The binder covers a mostly strand-built face of the DUF3630 domain-containing protein from Photobacterium, where greasy side chains sit beside polar loops. The sequence may be only one domain of that protein. The binder is an antibody Fv, whose heavy and light variable chains are called HC and LC here, and residues are numbered sequentially along each chain shown.

Target sequence: MKRGLIIDNNLTVNKTAILRVEFDSSFIILFFADQTVINICLKQDELHFSSDQAYYLVEAEFKRVQTEIQAYLDSEL

Starting design: VH: QVQLKQSGPGLVQPGGSLSITCTVSGFSLTNSNIHWVRQSPGKGLEWLGVILYTDLKAYNTPFTSRLSINKDNSKSQVFFKMNSLQSNDTAIYYCARATATDIKTLDYWGQGTLVTVSA VL: DIQMTQSPVILSVSPGERVSFSCRASQSVEDDLHWYQQRTNGSPRLLIKYASTLQSGIPSRFSGSGSGTDFTLSINSVESEDIADYYCQQSEKALRTFGAGTKLELK

A model of the two together, with the target as the first chain:
Amino acid sequence: MKRGLIIDNNLTVNKTAILRVEFDSSFIILFFADQTVINICLKQDELHFSSDQAYYLVEAEFKRVQTEIQAYLDSEL
Amino acid sequence: QVQLKQSGPGLVQPGGSLSITCTVSGFSLTNSNIHWVRQSPGKGLEWLGVILYTDLKAYNTPFTSRLSINKDNSKSQVFFKMNSLQSNDTAIYYCARATATDIKTLDYWGQGTLVTVSA
Amino acid sequence: DIQMTQSPVILSVSPGERVSFSCRASQSVEDDLHWYQQRTNGSPRLLIKYASTLQSGIPSRFSGSGSGTDFTLSINSVESEDIADYYCQQSEKALRTFGAGTKLELK
């Protein structure tokens, strides 16, 4: 089982350390057991996101992360 | 009971600034998102932005340079600030709630704050 | 932006009649479509969420249907308290957009 989830060139997280995930079409929030929170935001022209602790992904990478997380969650059922 | 109460109406001169405080009760800002929507005769209902319970903010792009949304969880307050107002910014401004469990709907709205930009 | 088109602009009906409000999206919003009521001098009030789910506390004479791009709000027997503007809103994208509204008035 591939445990690593690549967010971007600077961050890979352990999928098995994720406690909870919340997302919609424009952002993903990862909650970890150590109370770390990671915000993953879709780069787009319609909205401007503002946070010191966000990772900004282009559409293809955002969808990749979203799909990979969903596949992991489905495998844990 | 869930309530969102907004600070009172404003008269703003062109080029001036608008500040609205949305004070919430009956729920916590640590598990709810607060959206801002305005209503004007020219543009109808127009979504302006949101502050998420995680403090992530998102703004409608035309407003990015002059809008900031902040909050103080311990005071149950959300702060809306917009600069450089012009006459077409005359509108009723609303804060509205989305819960963390139902993030796509706006289930409770504040009473609205009428903002008039004088000529 | 997803454009939301509501029709007609005004509905004039007699009490007890059935009415329907139309909302069309410029692209599919799946079932991420919500309906709000706004009475004169009031704030918007959530009526229907996710196209067809009645919000708690809303009378059962209200119903919603549709998916994709075409949506309908219905009132099966209009009452005088239903005089209001009605708005659809999509949330398929984080940039929420609203229709221009349909005004319901009594003849």

No laboratory result stands behind what follows: the structures are computed, and each effect is called from how well a structure prediction model rates the interface.

The target's strand residues F27, I29, F31, N39, C41, L47, H48 and F49 form the centre of the site, while the loop residues D24, S25, S26, D45 and E46 lie on its rim. In the starting model, HC does most of the work through CDR-H2. L52 packs against target F27, Y53 against E22 and F31 with a hydrogen bond to E22, T54 against I29 and F31, L56 against N39, C41 and F49, and A58 against F49. HC K57 and Y59 pair backbone to backbone with target S50 and H48. HC framework residues help too: W47 packs on L47, T64 packs on H48, and T61 hydrogen-bonds to the backbone of D45, E46 and L47. LC adds L95, which packs on target E46 and L47, and backbone hydrogen bonds from E92 to S25 and from D1 to E46.

## LC E92D

This variant shortens an acidic side chain in CDR-L3, and the modelled interface is essentially unchanged. The starting design remains the running best. LC E92 uses its backbone to hydrogen-bond to target S25; in the variant, D92 only grazes that serine. The replacement keeps the negative charge, and the prediction suggests that this one rim contact contributes little by itself.

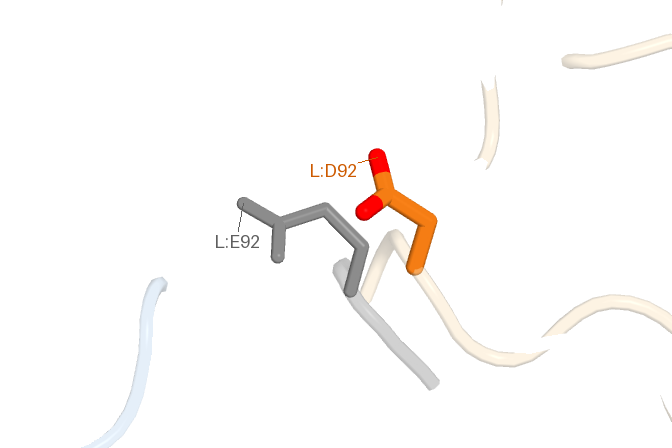
Close-up of LC E92D, with the old side chain in gray and the new one in orange; no target residue is close enough to be drawn. Only one of the repeated predictions is pictured each time, with dashes for its possible hydrogen bonds; the text counts only contacts that most of the models share.

## HC Y53W + HC I103L + LC L95Y

Together, these three replacements are predicted to weaken binding, so none is kept. HC Y53 starts with a hydrogen bond to target E22 and packing on E22 and F31, HC I103 in CDR-H3 lightly touches F23, D24 and F27, and LC L95 packs on E46 and L47. The model gives no dependable position for any of the new side chains. Tryptophan is aromatic like tyrosine but bulkier and without its hydroxyl, which may suit the E22 side less well. The loss cannot be assigned to one replacement.

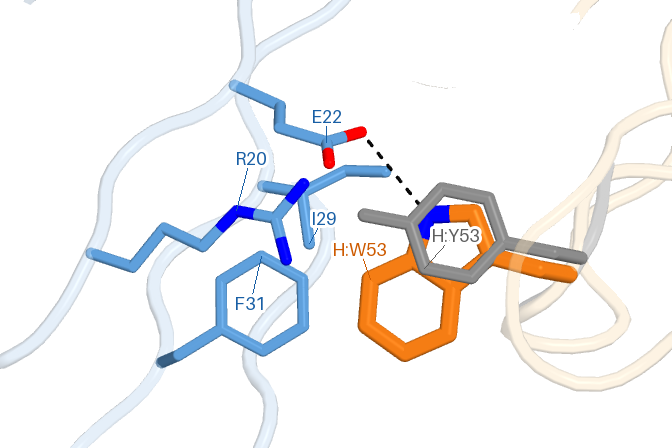
Close-up of HC Y53W, with target residues R20, E22, I29 and F31.

## HC D55G + HC Y59R + LC L95E

With these three replacements, the modelled interface deteriorates badly, and the running best stands. HC D55 makes only slight contact with target S50, HC Y59 pairs through its backbone with H48, and LC L95 packs on E46 and L47. None of these contacts can be traced reliably in the variant. One likely contributor is L95E, which swaps a greasy side chain for a negative one beside the negative E46, but the trio does not separate its effect from the others.

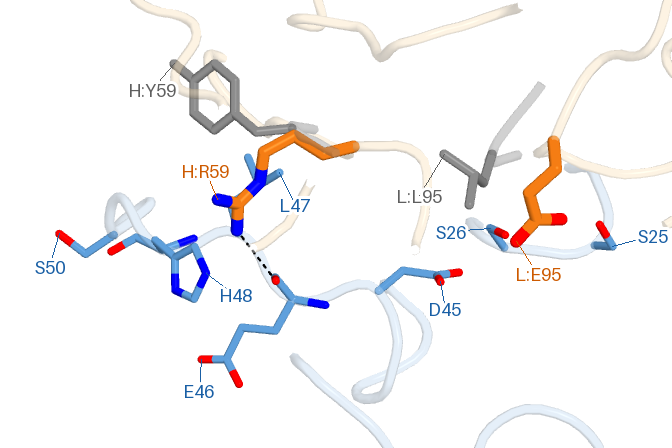
Close-up of HC Y59R and LC L95E, with target residues S25, S26, D45, E46, L47, H48 and S50.

## HC T54M

A single replacement in CDR-H2, T54M, is expected to hurt binding, and HC T54 is retained. The threonine packs on target I29 and F31. Although methionine is greasy and these neighbours are too, its placement in the variant is uncertain. Its greater length may be hard to accommodate where the compact threonine fits.

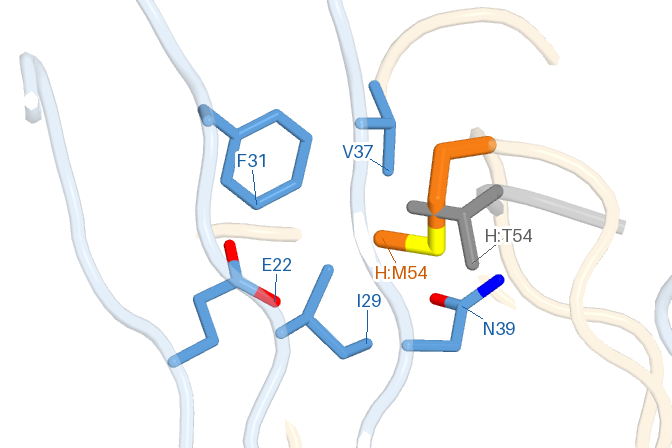
Close-up of HC T54M, with target residues E22, I29, F31, V37 and N39.

## HC L52I + HC L56H + LC L95F

This trio leads to a large predicted loss, and the running best does not change. HC L52 packs on target F27, HC L56 on N39, C41 and F49, and LC L95 on E46 and L47. The variant offers no trustworthy replacement for those contacts. Histidine is more polar than leucine, so L56H probably suits the greasy part of this surface less well. L52I and L95F stay hydrophobic but change shape, and their separate effects are unknown.

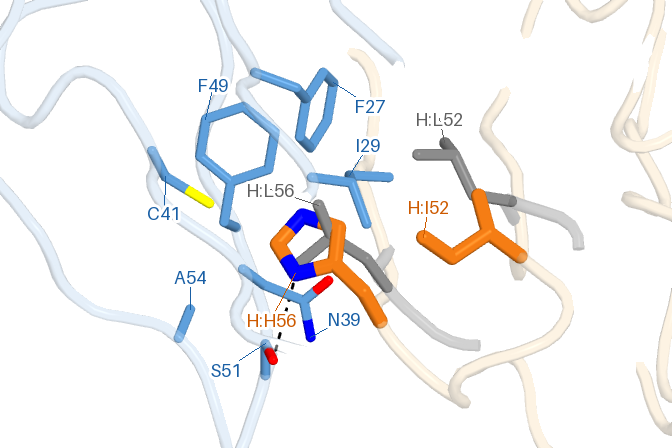
Close-up of HC L56H and HC L52I, with target residues F27, I29, N39, C41, F49, S51 and A54.

## HC A58G

Trimming this CDR-H2 side chain to glycine leaves predicted binding about level, and A58 stays in the running best. HC A58 packs on target F49, whereas G58 has only light contact with H48 and F49. Alanine's methyl group is small, so there is probably little packing to lose.

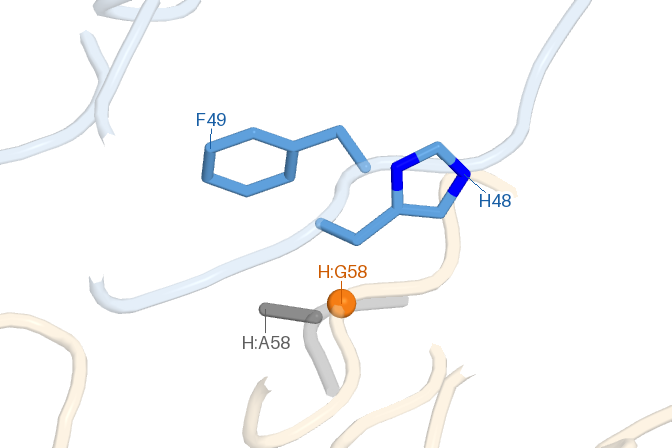
Close-up of HC A58G, with target residues H48 and F49.

## HC Y59E

This variant puts a negative charge where an aromatic ring was, yet the modelled interface holds steady; the replacement is not carried forward. Before and after, HC residue 59 pairs backbone to backbone with target H48. Because that contact does not depend on the side chain, its survival plausibly explains the small effect.

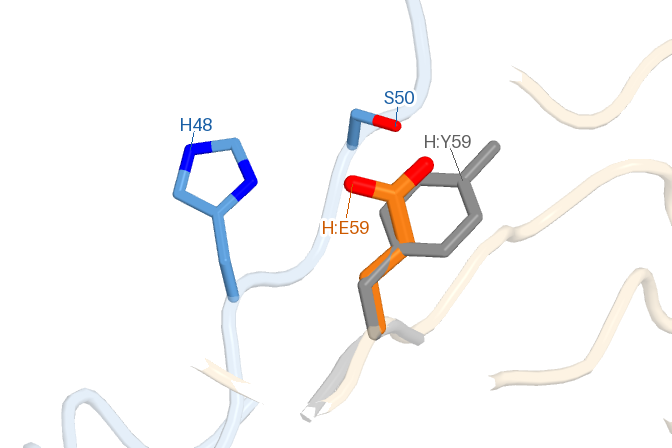
Close-up of HC Y59E, with target residues H48 and S50.

## HC K57H

Replacing this CDR-H2 lysine with histidine is predicted to weaken binding, so K57 remains. HC K57 forms a backbone-to-backbone hydrogen bond with target S50, and the variant shows no dependable version of it. Histidine has a backbone that could in principle make the same bond, so the listed contacts do not explain why the replacement costs anything.

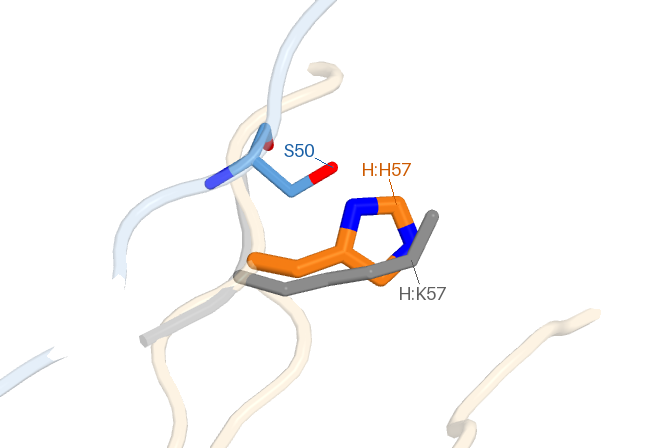
Close-up of HC K57H, with target residue S50.

## HC A58P

At the same position where glycine was tried, proline makes the modelled interface worse, and A58 is kept again. The alanine's packing on target F49 has no reliable counterpart in the variant. Proline's ring restricts the backbone in a way that neither alanine nor glycine does, which may disturb this stretch of CDR-H2.

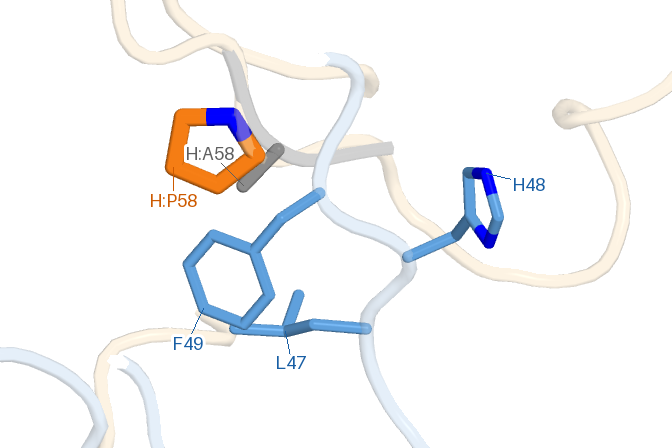
Close-up of HC A58P, with target residues L47, H48 and F49.

## HC I103P

This CDR-H3 replacement is predicted to strengthen binding by a large margin, and P103 enters the running best. The gain does not come from a visible new contact: HC I103 lightly touches target F23, D24 and F27, while P103 has no lasting contact with the target. Proline may help indirectly by limiting the loop's flexibility, but the contacts neither show nor prove this.

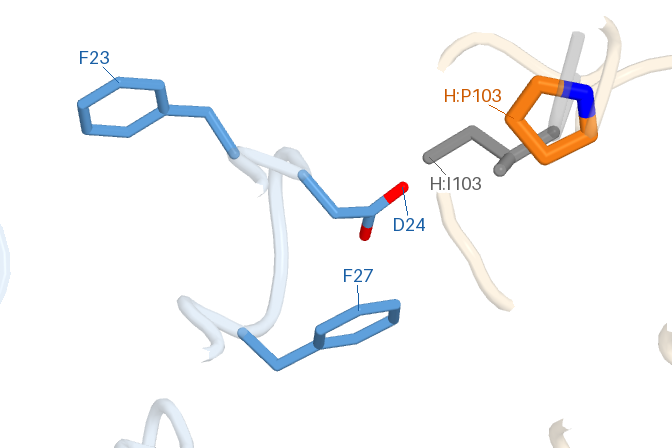
Close-up of HC I103P, with target residues F23, D24 and F27.

## LC E92M + LC K93L + LC L95W

Changing three CDR-L3 residues at once causes a severe predicted loss, and all three are dropped. In the running best, LC E92 hydrogen-bonds through its backbone to target S25, K93 forms a salt bridge with E46, and L95 packs on E46 and L47. The model cannot place the new side chains with confidence. K93L removes the positive charge that pairs with E46, a plausible part of the damage, although the other two replacements may share in it.

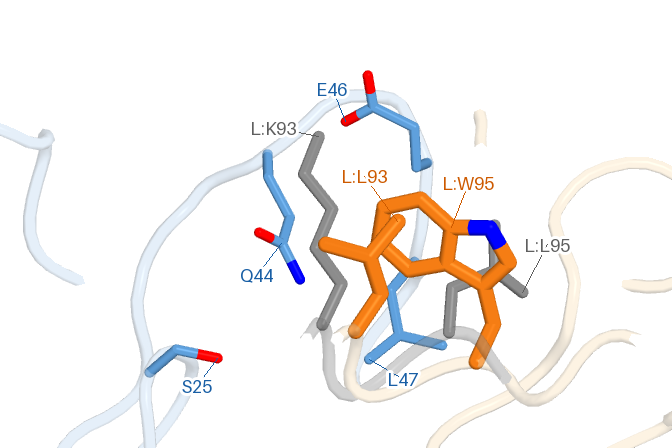
Close-up of LC L95W and LC K93L, with target residues S25, Q44, E46 and L47.

## HC L56Y + HC A58V + LC L95D

Here too the modelled interface deteriorates sharply, leaving the running best as it was. HC L56 now packs on target F27, N39 and F49, HC A58 on F49, and LC L95 on E46 and L47. No firm contacts emerge for Y56, V58 or D95. L95D puts a negative charge near E46 in place of a greasy side chain, which probably hurts, but the shares of L56Y and A58V cannot be separated.

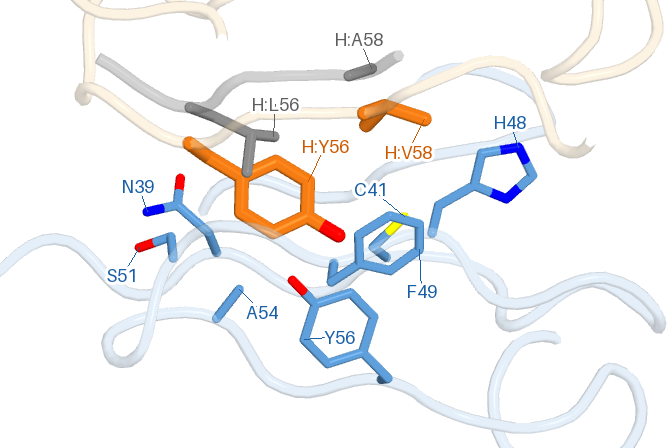
Close-up of HC L56Y and HC A58V, with target residues N39, C41, H48, F49, S51, A54 and Y56.

## LC L95T

Made alone, this replacement is predicted to weaken binding greatly, and L95 stays. The leucine packs on target E46 and L47, but no settled contact is seen for T95. Threonine is smaller and more polar, so it likely covers L47 less well. With nothing else altered, the predicted loss belongs to this position.

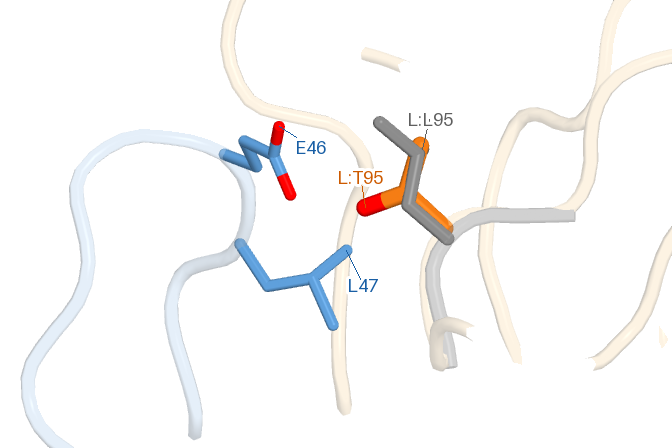
Close-up of LC L95T, with the variant laid onto the earlier design's pose and target residues E46 and L47.

## LC A94S

Adding a hydroxyl next to L95 improves the modelled interface, and S94 joins P103 in the running best. LC A94 only brushes target D24, S25, S26 and L47. S94 hydrogen-bonds to D24, S25 and S26, including the backbone of S26, and its own backbone bonds to S25. A small polar side chain seems well matched to this polar rim, where alanine's methyl group has no hydrogen bond to offer.

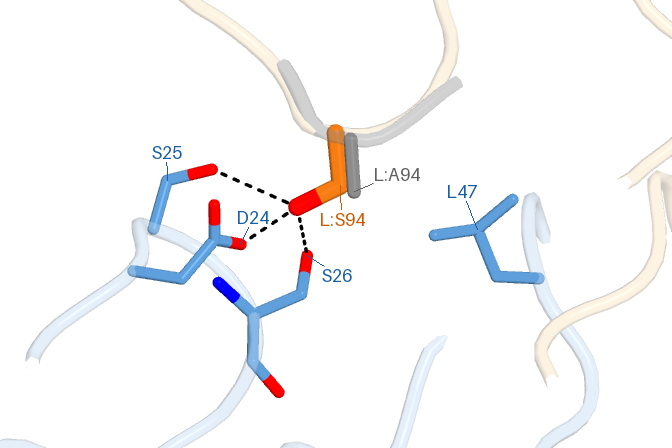
Close-up of LC A94S, with target residues D24, S25, S26 and L47.

## HC D55N + HC A58L + LC E30G

This combination is expected to help binding, and all three replacements are carried forward. HC L58 packs on target F27 as well as F49, the only residue A58 reached, and the unchanged HC Y59 gains packing on H48. N55 touches S50 as lightly as D55 did, and LC residue 30 has no lasting target contact in either form. The larger greasy side chain at 58 is the likeliest source of the gain, but the trio does not prove it.

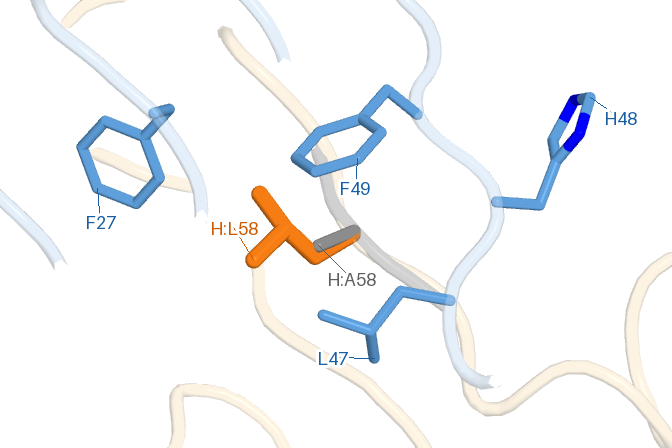
Close-up of HC A58L, with target residues F27, L47, H48 and F49.

## HC L56N

Exchanging this leucine for asparagine brings a large predicted loss, and the running best keeps L56. The leucine packs on target F27, N39 and F49; the variant provides no reliable contact in its place. Asparagine's polar amide is probably a poor partner for the two phenylalanines, even with N39 nearby.

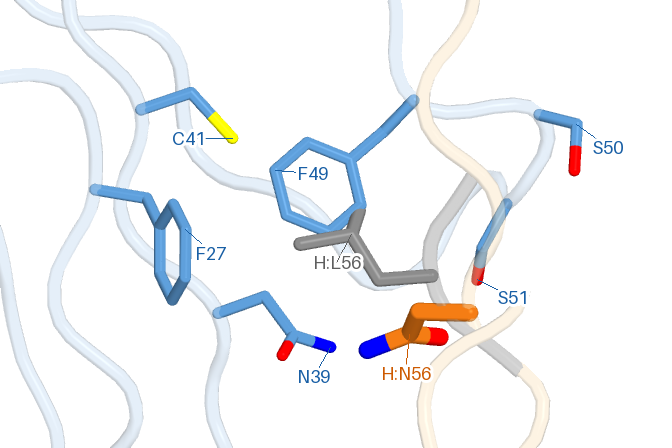
Close-up of HC L56N, with target residues F27, N39, C41, F49, S50 and S51.

## The best design and what the target wants

The best design carries HC D55N, A58L and I103P with LC E30G and A94S, and is predicted to bind far more strongly than the starting design.

Final design: VH: QVQLKQSGPGLVQPGGSLSITCTVSGFSLTNSNIHWVRQSPGKGLEWLGVILYTNLKLYNTPFTSRLSINKDNSKSQVFFKMNSLQSNDTAIYYCARATATDPKTLDYWGQGTLVTVSA VL: DIQMTQSPVILSVSPGERVSFSCRASQSVGDDLHWYQQRTNGSPRLLIKYASTLQSGIPSRFSGSGSGTDFTLSINSVESEDIADYYCQQSEKSLRTFGAGTKLELK

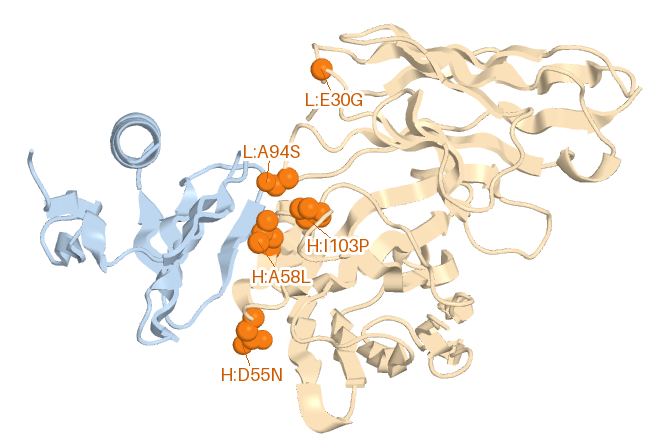
The whole final complex, with the target in pale blue, the binder in pale orange and the side chains that differ from the start as orange spheres.

The predictions favor a binder that lays a greasy CDR-H2 across target F27 and F49 and secures the polar rim with LC. HC 56 calls for leucine: asparagine alone is costly, and histidine and tyrosine appear only in losing combinations. HC 58 tolerates glycine but not proline; leucine there accompanies a gain and valine a loss, each alongside other replacements, so greasiness alone is no guarantee.

HC 54 favors compact threonine over methionine beside I29 and F31. HC 57 is best left as lysine, for reasons the contacts leave open. HC 59 accepts glutamate when changed alone, consistent with its backbone pairing to H48. HC L52 and Y53 make useful modelled contacts with F27 and with E22 and F31, but were changed only in combinations. In CDR-H3, proline at 103 is strongly favored despite having no lasting target contact.

On LC, position 95 wants leucine against L47. Threonine alone is very damaging, and every combination that replaces this leucine loses, whether the newcomer is aromatic or acidic. Position 94 wants a small hydrogen-bonding side chain such as serine for D24, S25 and S26. K93 offers a positive charge to E46 and is worth keeping, though its loss was never tested alone, while position 92 tolerates aspartate. The main things to avoid are polar replacements at the greasy HC 56 and LC 95, proline at HC 58 and, more tentatively, added negative charge near E46.